Interviewer: The target is a bacterial DUF6922 domain-containing protein.

Target sequence: MSAARLPEFLRPYFWDTDFDRLDPVAHARFIAERLMEKTTPETFRWLMEQYPPATLREIAQQSRRLPMRDRNFWRLYCAQI

Starting minibinder: MKKRYVDMLIYEYDEEKNEWRVVEKKENILLEEALELARERIKDSKNYRYYEDDDLIVVFILDDDGTPDEVIIIIRRYEEEDQ

Predicted starting complex, target first:
Amino acid sequence: MSAARLPEFLRPYFWDTDFDRLDPVAHARFIAERLMEKTTPETFRWLMEQYPPATLREIAQQSRRLPMRDRNFWRLYCAQI
Amino acid sequence: MKKRYVDMLIYEYDEEKNEWRVVEKKENILLEEALELARERIKDSKNYRYYEDDDLIVVFILDDDGTPDEVIIIIRRYEEEDQ
Repeated sequence: MSAARLPEFLRPYFWDTDFDRLDPVAHARFIAERLMEKTTPETFRWLMEQYPPATLREIAQQSRRLPMRDRNFWRLYCAQI
Repeated sequence: MKKRYVDMLIYEYDEEKNEWRVVEKKENILLEEALELARERIKDSKNYRYYEDDDLIVVFILDDDGTPDEVIIIIRRYEEEDQ
């Protein structure tokens, strides 16, 4: 049995990798970028719980993978709270 | 009964400028007031998704392609019991 670091509802978003080995600290940028691109209320909530707004803003600002629309939203939201 | 106070933010995507903008920001209002405002925004919506727990309500209002073009966020601040 491995330690469950990510909740199971996130598994579908990471089906192309070894989900059970993802670490929200070590893989924060990869995880956050994937979930920021997935526009659901549930992934939004999880990101808010896991990372400070400054961290999320920095990840969104530096990302080369996020579409402009998603990057713009996360930068704006994180500045407002 | 407890009074529940929330902050409410509403975002809309501006297609002409290709950017999101804040269209409502209300701080420290009653939850019931925020819910009323949210219901008004949703009532004619074709498609939306939402999540709710004790601390947060998030609504994504979706366009015809399933892409969010309006987001409503209600964040619980605190509860107060009046004497």

Designer: All structures and outcomes here are computed; none is measured.

Interviewer: What does L9I+F60M do to the binder?

Designer: Predicted affinity rises, making this variant the template. On strand 1, I9 meets target Q80, where leucine only grazed I81. On strand 4, M60 covers target T39, T40, P41 and F44 as phenylalanine did. Flexible methionine may fit better, but either change could be responsible.

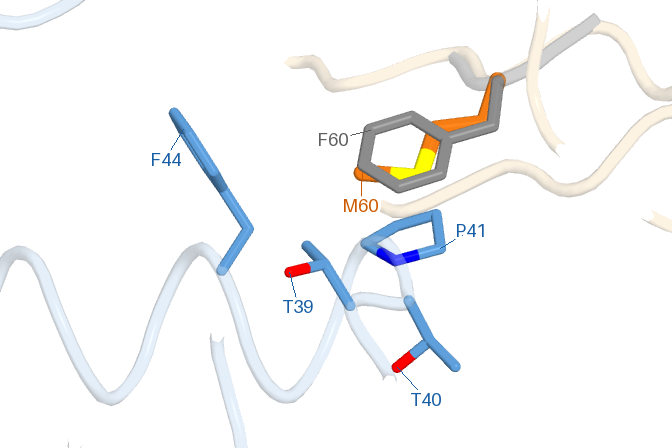
F60M beside target T39, T40, P41 and F44, with the old side chain gray, the new orange and target residues blue. Only one of the repeated predictions is pictured each time, with dashes for its possible hydrogen bonds; the description keeps to bonds found in a majority of the models.

Interviewer: What about Y11T+Y51H?

Designer: It scores below the template. On strand 1, Y11 spans target F73, L76, Y77 and Q80, while little threonine reaches only L76. On strand 3, H51 keeps target P41 and R45 but loses E42. Reduced coverage is a possible cause.

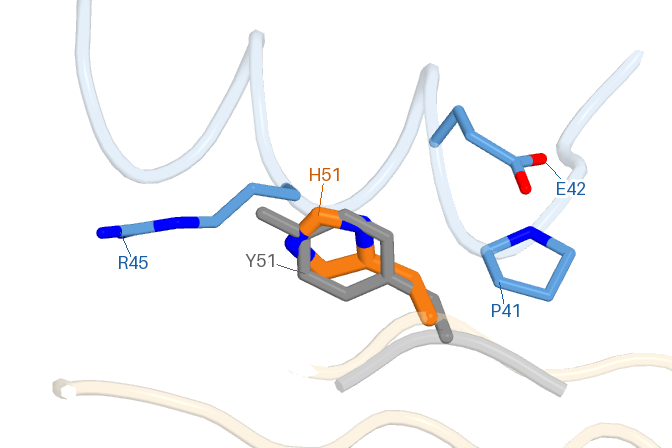
Y51H with target P41, E42 and R45.

Interviewer: And Y11T+Y13R+R41T+I73V?

Designer: Computed binding goes down sharply. T11 hardly reaches the target. On strand 1, R13 replaces a tyrosine against target R69, bringing positive charges together, and binder E15 loses its salt bridge to that arginine. Repulsion seems plausible. V73 retains target F44 and Y77, while the binder's helical position 41 has no steady contact either way.

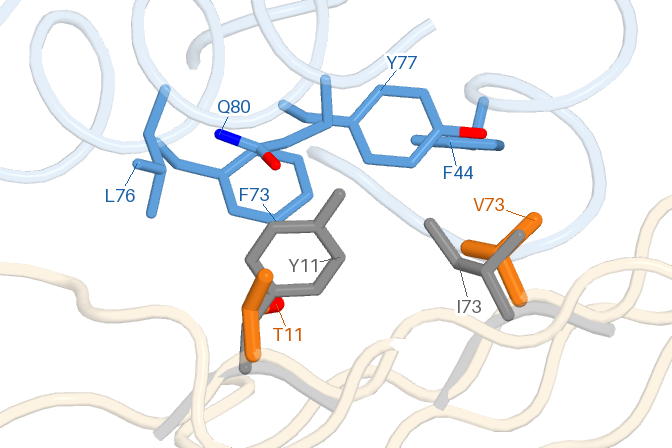
Y11T and I73V with target F44, F73, L76, Y77 and Q80.

Interviewer: How does E19H+Y51E+M60D+D69W fare?

Designer: Far below the template, with no reliable placement. Binder positions 19 and 69 were peripheral, but Y51 and M60 both lay against target P41. Acids there may be costly, since burying a charge strips away its water.

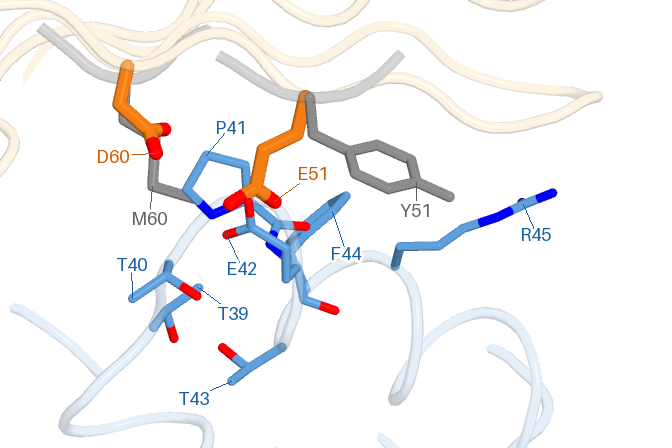
M60D and Y51E with target T39 through R45, the variant laid onto the earlier pose.

Interviewer: Y13R+Y50Q+D55S+D69E?

Designer: The modelled interface deteriorates badly, and the binder docks differently. R13 leaves target R69, loop residue S55 hydrogen-bonds to target R29, Q50 skims target V25, and E69 finds no steady partner. Losing Y13 may unsettle the original arrangement.

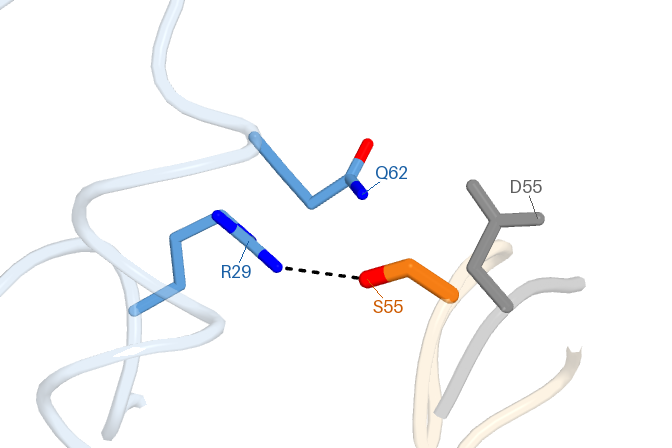
D55S with target R29 and Q62, the old binder laid onto the new pose.

Interviewer: What happens with M60S+V71W?

Designer: Predicted affinity holds about level, and the template stays. S60 retains only target P41, but on neighbouring strand 5, W71 adds target T39, T40 and P41 to valine's contact with F73. The large ring apparently fills the space methionine vacates.

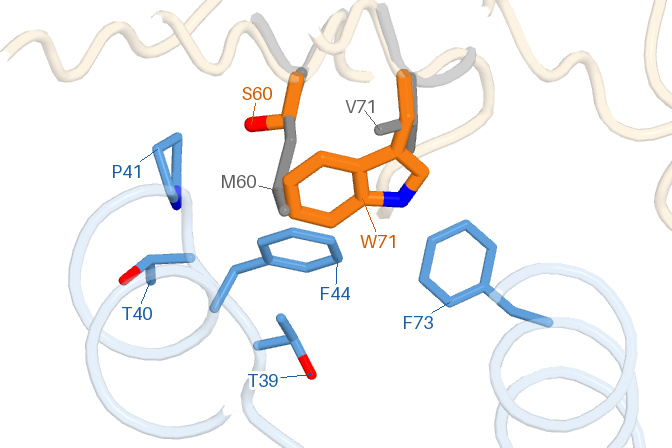
V71W and M60S with target T39, T40, P41, F44 and F73.

Interviewer: And V22H+Y51W?

Designer: That is predicted to impair binding severely, leaving the docking uncertain. On strand 2, V22 sat against target L76 and Q80. Histidine may be too polar there, or tryptophan too bulky between target P41 and R45.

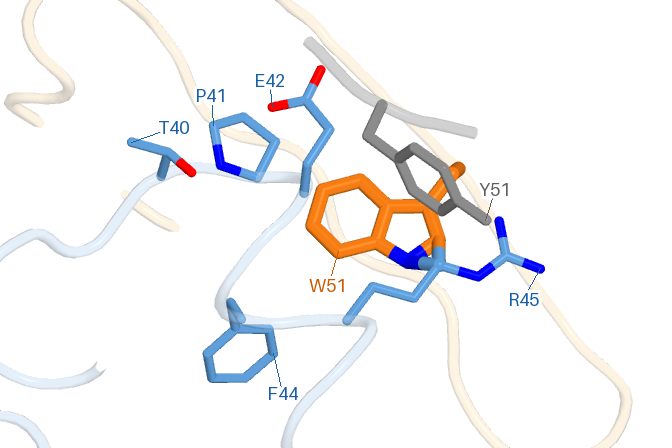
Y51W with target T40, P41, E42, F44 and R45.

Interviewer: Where does E19N+Y51D land?

Designer: Below the template. N19 on strand 2 gains a hydrogen bond to target N72, but binder W20 loses its own. D51 forms a salt bridge with target R45 while sitting near negative E42. Each gain seems to carry a cost.

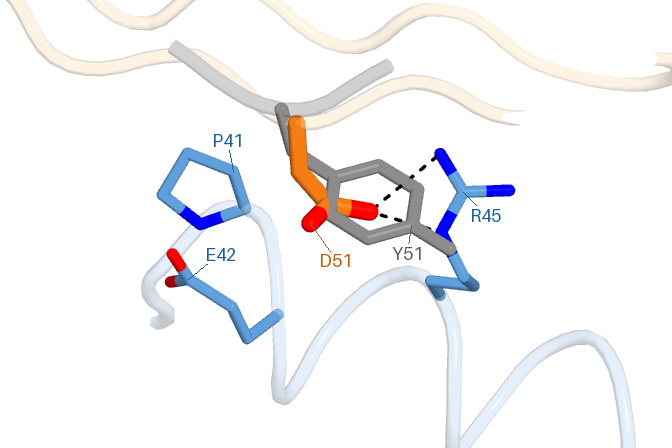
Y51D with target P41, E42 and R45.

Interviewer: R21N+R49E?

Designer: Computed binding goes down. Strand 2 position 21 still just brushes target L76, and strand 3 position 49 still meets target P41. These contacts don't explain it, though glutamate may be unwelcome near the target's acidic E42.

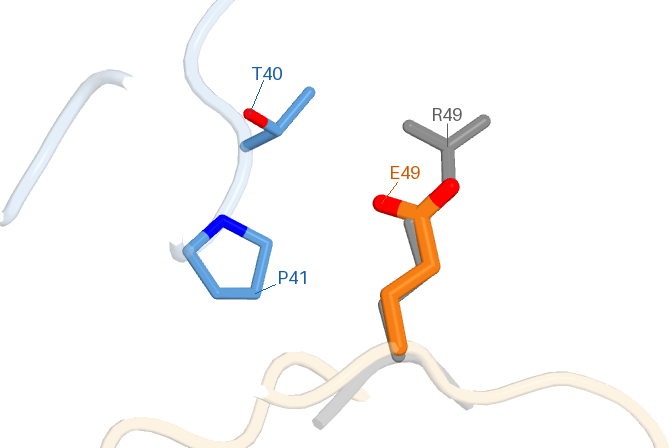
R49E with target T40 and P41.

Interviewer: How about V22P+R49Q?

Designer: Predicted affinity falls. Q49 keeps target P41, but P22 holds only target L76. The hydrogen bond from binder K25 to target Q80 disappears, though Y11 gains one. Proline lacks a backbone NH and could disturb strand 2.

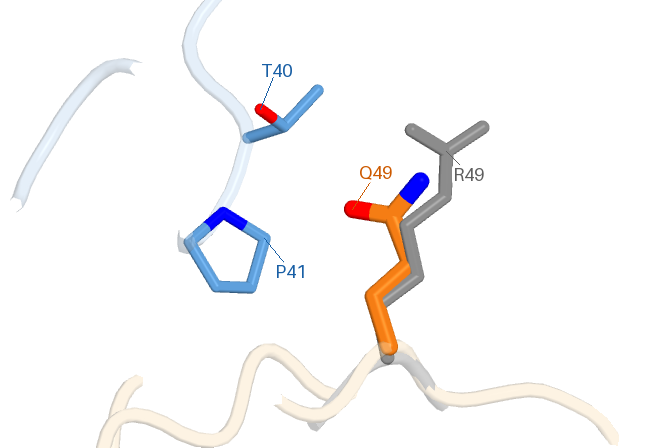
R49Q with target T40 and P41.

Interviewer: What does Y51H+D55K+L56M+D69A do?

Designer: The modelled interface improves, and this becomes the template. H51, loop residue K55 and strand 4's M56 all lie against target R45, as does binder D53, which salt-bridges it. A69 remains marginal, while binder T67 gains target R69. Closer packing around R45 may help, but no change is isolated, and Y51H also appeared in a losing variant.

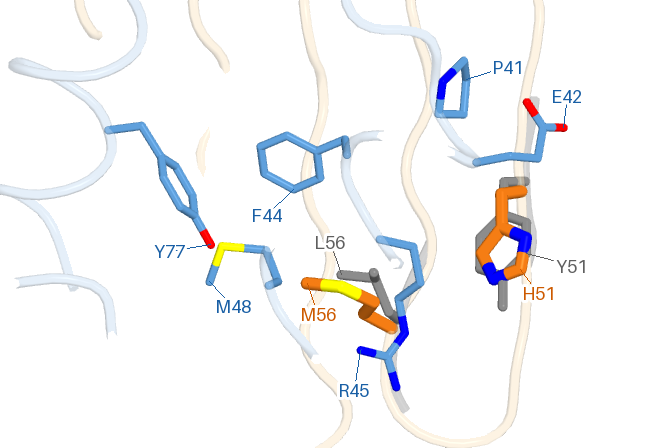
Y51H and L56M with target P41, E42, F44, R45, M48 and Y77.

Interviewer: And R49Q+I73V?

Designer: It scores below the new template. Here R49 contacts target T40 and P41 and salt-bridges E42; neutral glutamine keeps only P41. On strand 5, V73 still reaches target F44 and Y77, with one carbon fewer. Either loss could matter.

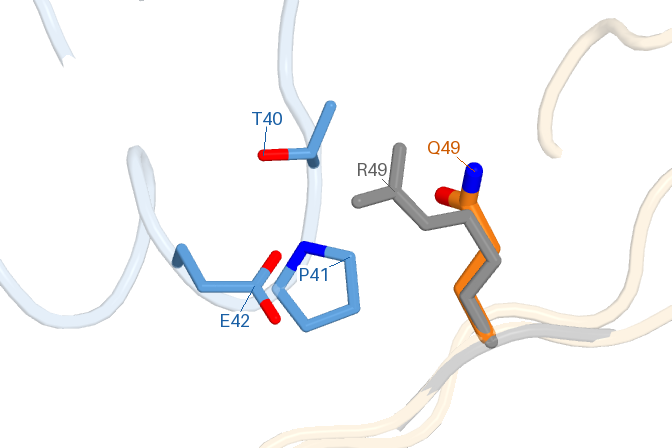
R49Q with target T40, P41 and E42.

Interviewer: Y11T+L37I?

Designer: Computed binding is essentially unchanged, so the template stands. T11 gives up most of tyrosine's contact with target F73, L76, Y77 and Q80, while binder K25 gains a bond to Q80's backbone. Helical position 37 has no steady target contact. Y11 thus looks dispensable here, and the earlier Y11T losses may reflect the accompanying changes.

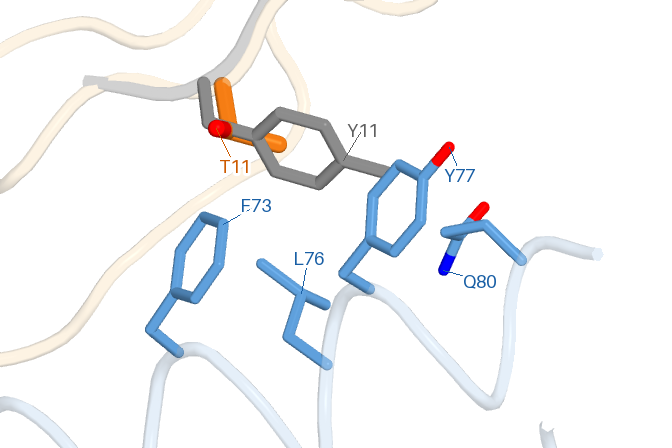
Y11T with target F73, L76, Y77 and Q80.

Interviewer: What about H51M+D53E+M60N+V71K?

Designer: Predicted affinity falls steeply. M51 shifts from target R45 toward T40. E53 keeps the R45 salt bridge but crowds the target's like-charged E42. N60 and K71 hydrogen-bond to target T39, probably poor compensation for methionine's nonpolar cover over P41 and F44.

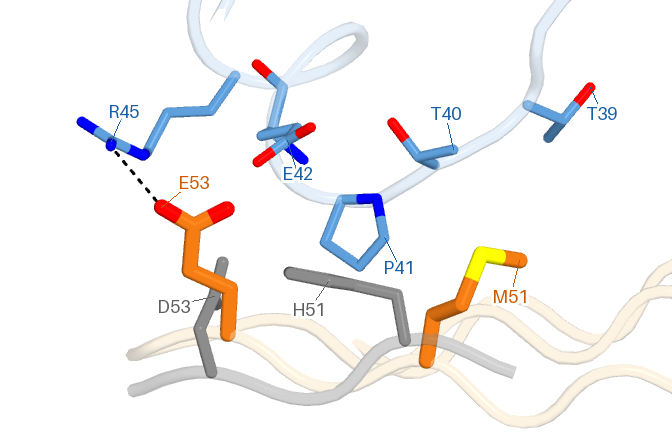
D53E and H51M with target T39, T40, P41, E42 and R45, the old binder laid onto the new pose.

Interviewer: Y13K+K25M?

Designer: This scores far below the template, with no dependable binding geometry. Lysine replaces the ring against target R69 with a like charge, and methionine cannot reproduce the hydrogen bond from strand 2's K25 to target Q80. Both could contribute.

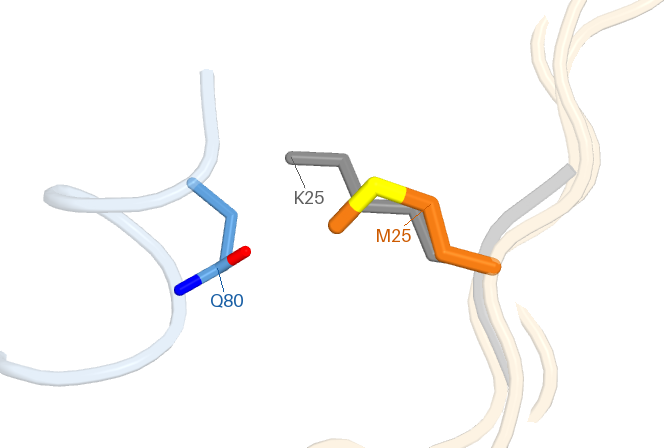
K25M with target Q80, the variant laid onto the earlier pose.

Interviewer: And Y11F+M60K?

Designer: Computed binding goes down a long way. F11 preserves all of tyrosine's partners, so suspicion falls on K60. It hydrogen-bonds to the backbone of target T39 but abandons T40 and F44, bringing charge to a largely nonpolar patch.

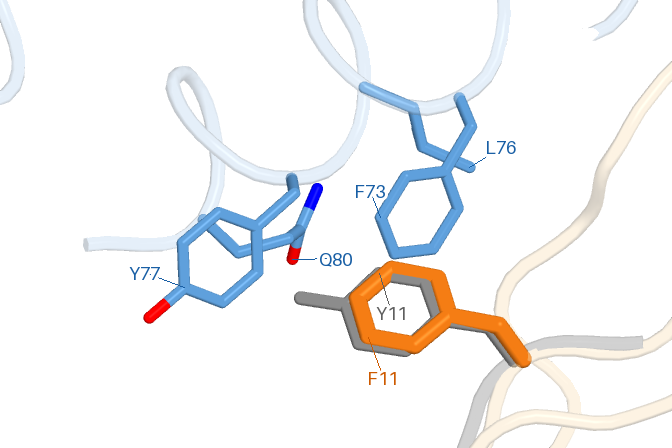
Y11F with target F73, L76, Y77 and Q80.

Interviewer: How does R49H+M56Q compare?

Designer: The modelled interface deteriorates markedly. H49 loses target T40 and the E42 salt bridge, and Q56 trades target R45 for a hydrogen bond to Y77. Binder E15's bridge to target R69 also goes. Losing both ion pairs may explain the drop.

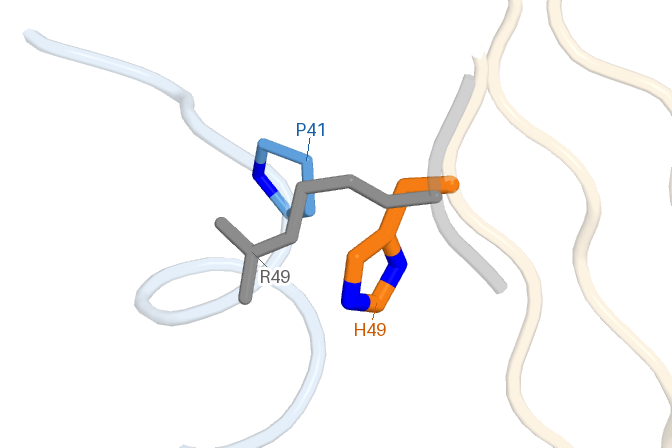
R49H with target P41, the old binder laid onto the new pose.

Interviewer: M56Y+M60N+P68D+A69D?

Designer: It is predicted to impair binding greatly, and no trustworthy complex emerges. The variant replaces the methionines against target R45 and F44, and the loop proline whose backbone bonds to target R69. It also restores an acid at binder position 69. Their effects cannot be separated.

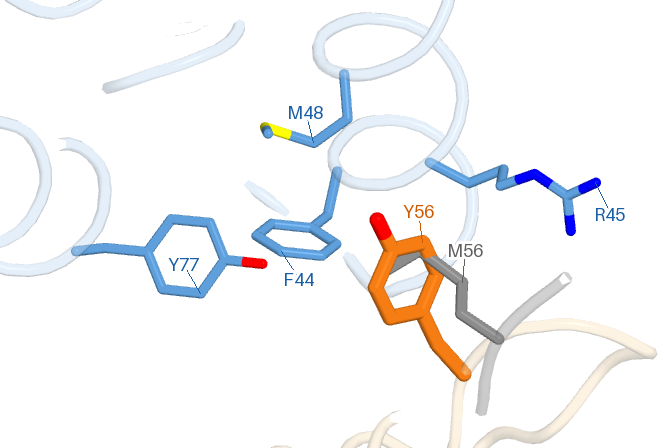
M56Y with target F44, R45, M48 and Y77.

Interviewer: What about E15D+V22G+K25V+M60V?

Designer: Predicted affinity falls heavily, and the binder's position is unresolved. Every change shortens a contacting side chain: E15 reached target R69, V22 met L76, K25 bonded to Q80, and M60 covered T39, T40, P41 and F44. The losses may add up.

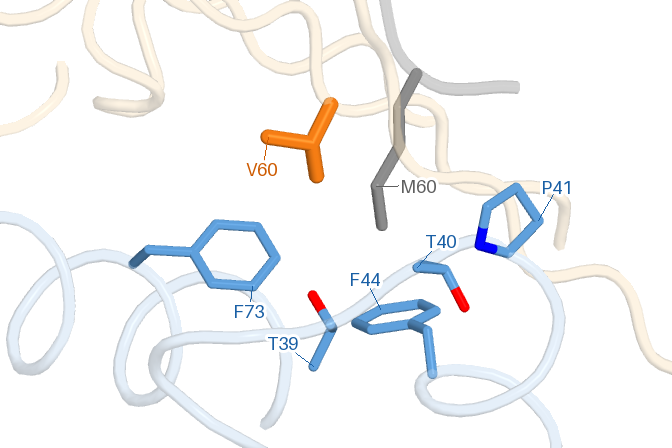
M60V with target T39, T40, P41, F44 and F73.

Interviewer: Which design comes out best?

Designer: The template carrying L9I+Y51H+D55K+L56M+F60M+D69A, which scores above the start and has a confidently modelled interface.

Final sequence: MKKRYVDMIIYEYDEEKNEWRVVEKKENILLEEALELARERIKDSKNYRYHEDDKMIVVMILDDDGTPAEVIIIIRRYEEEDQ

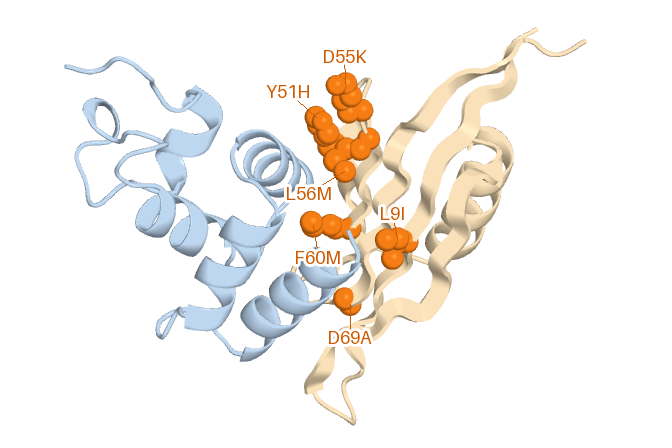
The final complex, target pale blue and binder pale orange, with side chains that differ from the start as orange spheres.

Interviewer: What does this target want from a binder?

Designer: The predictions favor a sheet with a nonpolar centre: binder V58, M60, V71 and I73 over target P41, F44, F73 and Y77, with V22 against L76. Serine at 60 is tolerated alongside tryptophan at 71, and position 11 can do without its ring.

Around that centre, they favor matched charges: binder R49 with target E42, D53 with R45, and E15 with R69. Binder Y13 and W20 lay rings against target R69, H51, K55 and M56 surround R45, and K25 hydrogen-bonds to Q80.

They argue against positive residues at binder position 13, acids at 51, charge or asparagine at 60, and replacing V22 or R49, though all this is inferred from combined changes. A new hydrogen bond seldom appears to repay lost packing.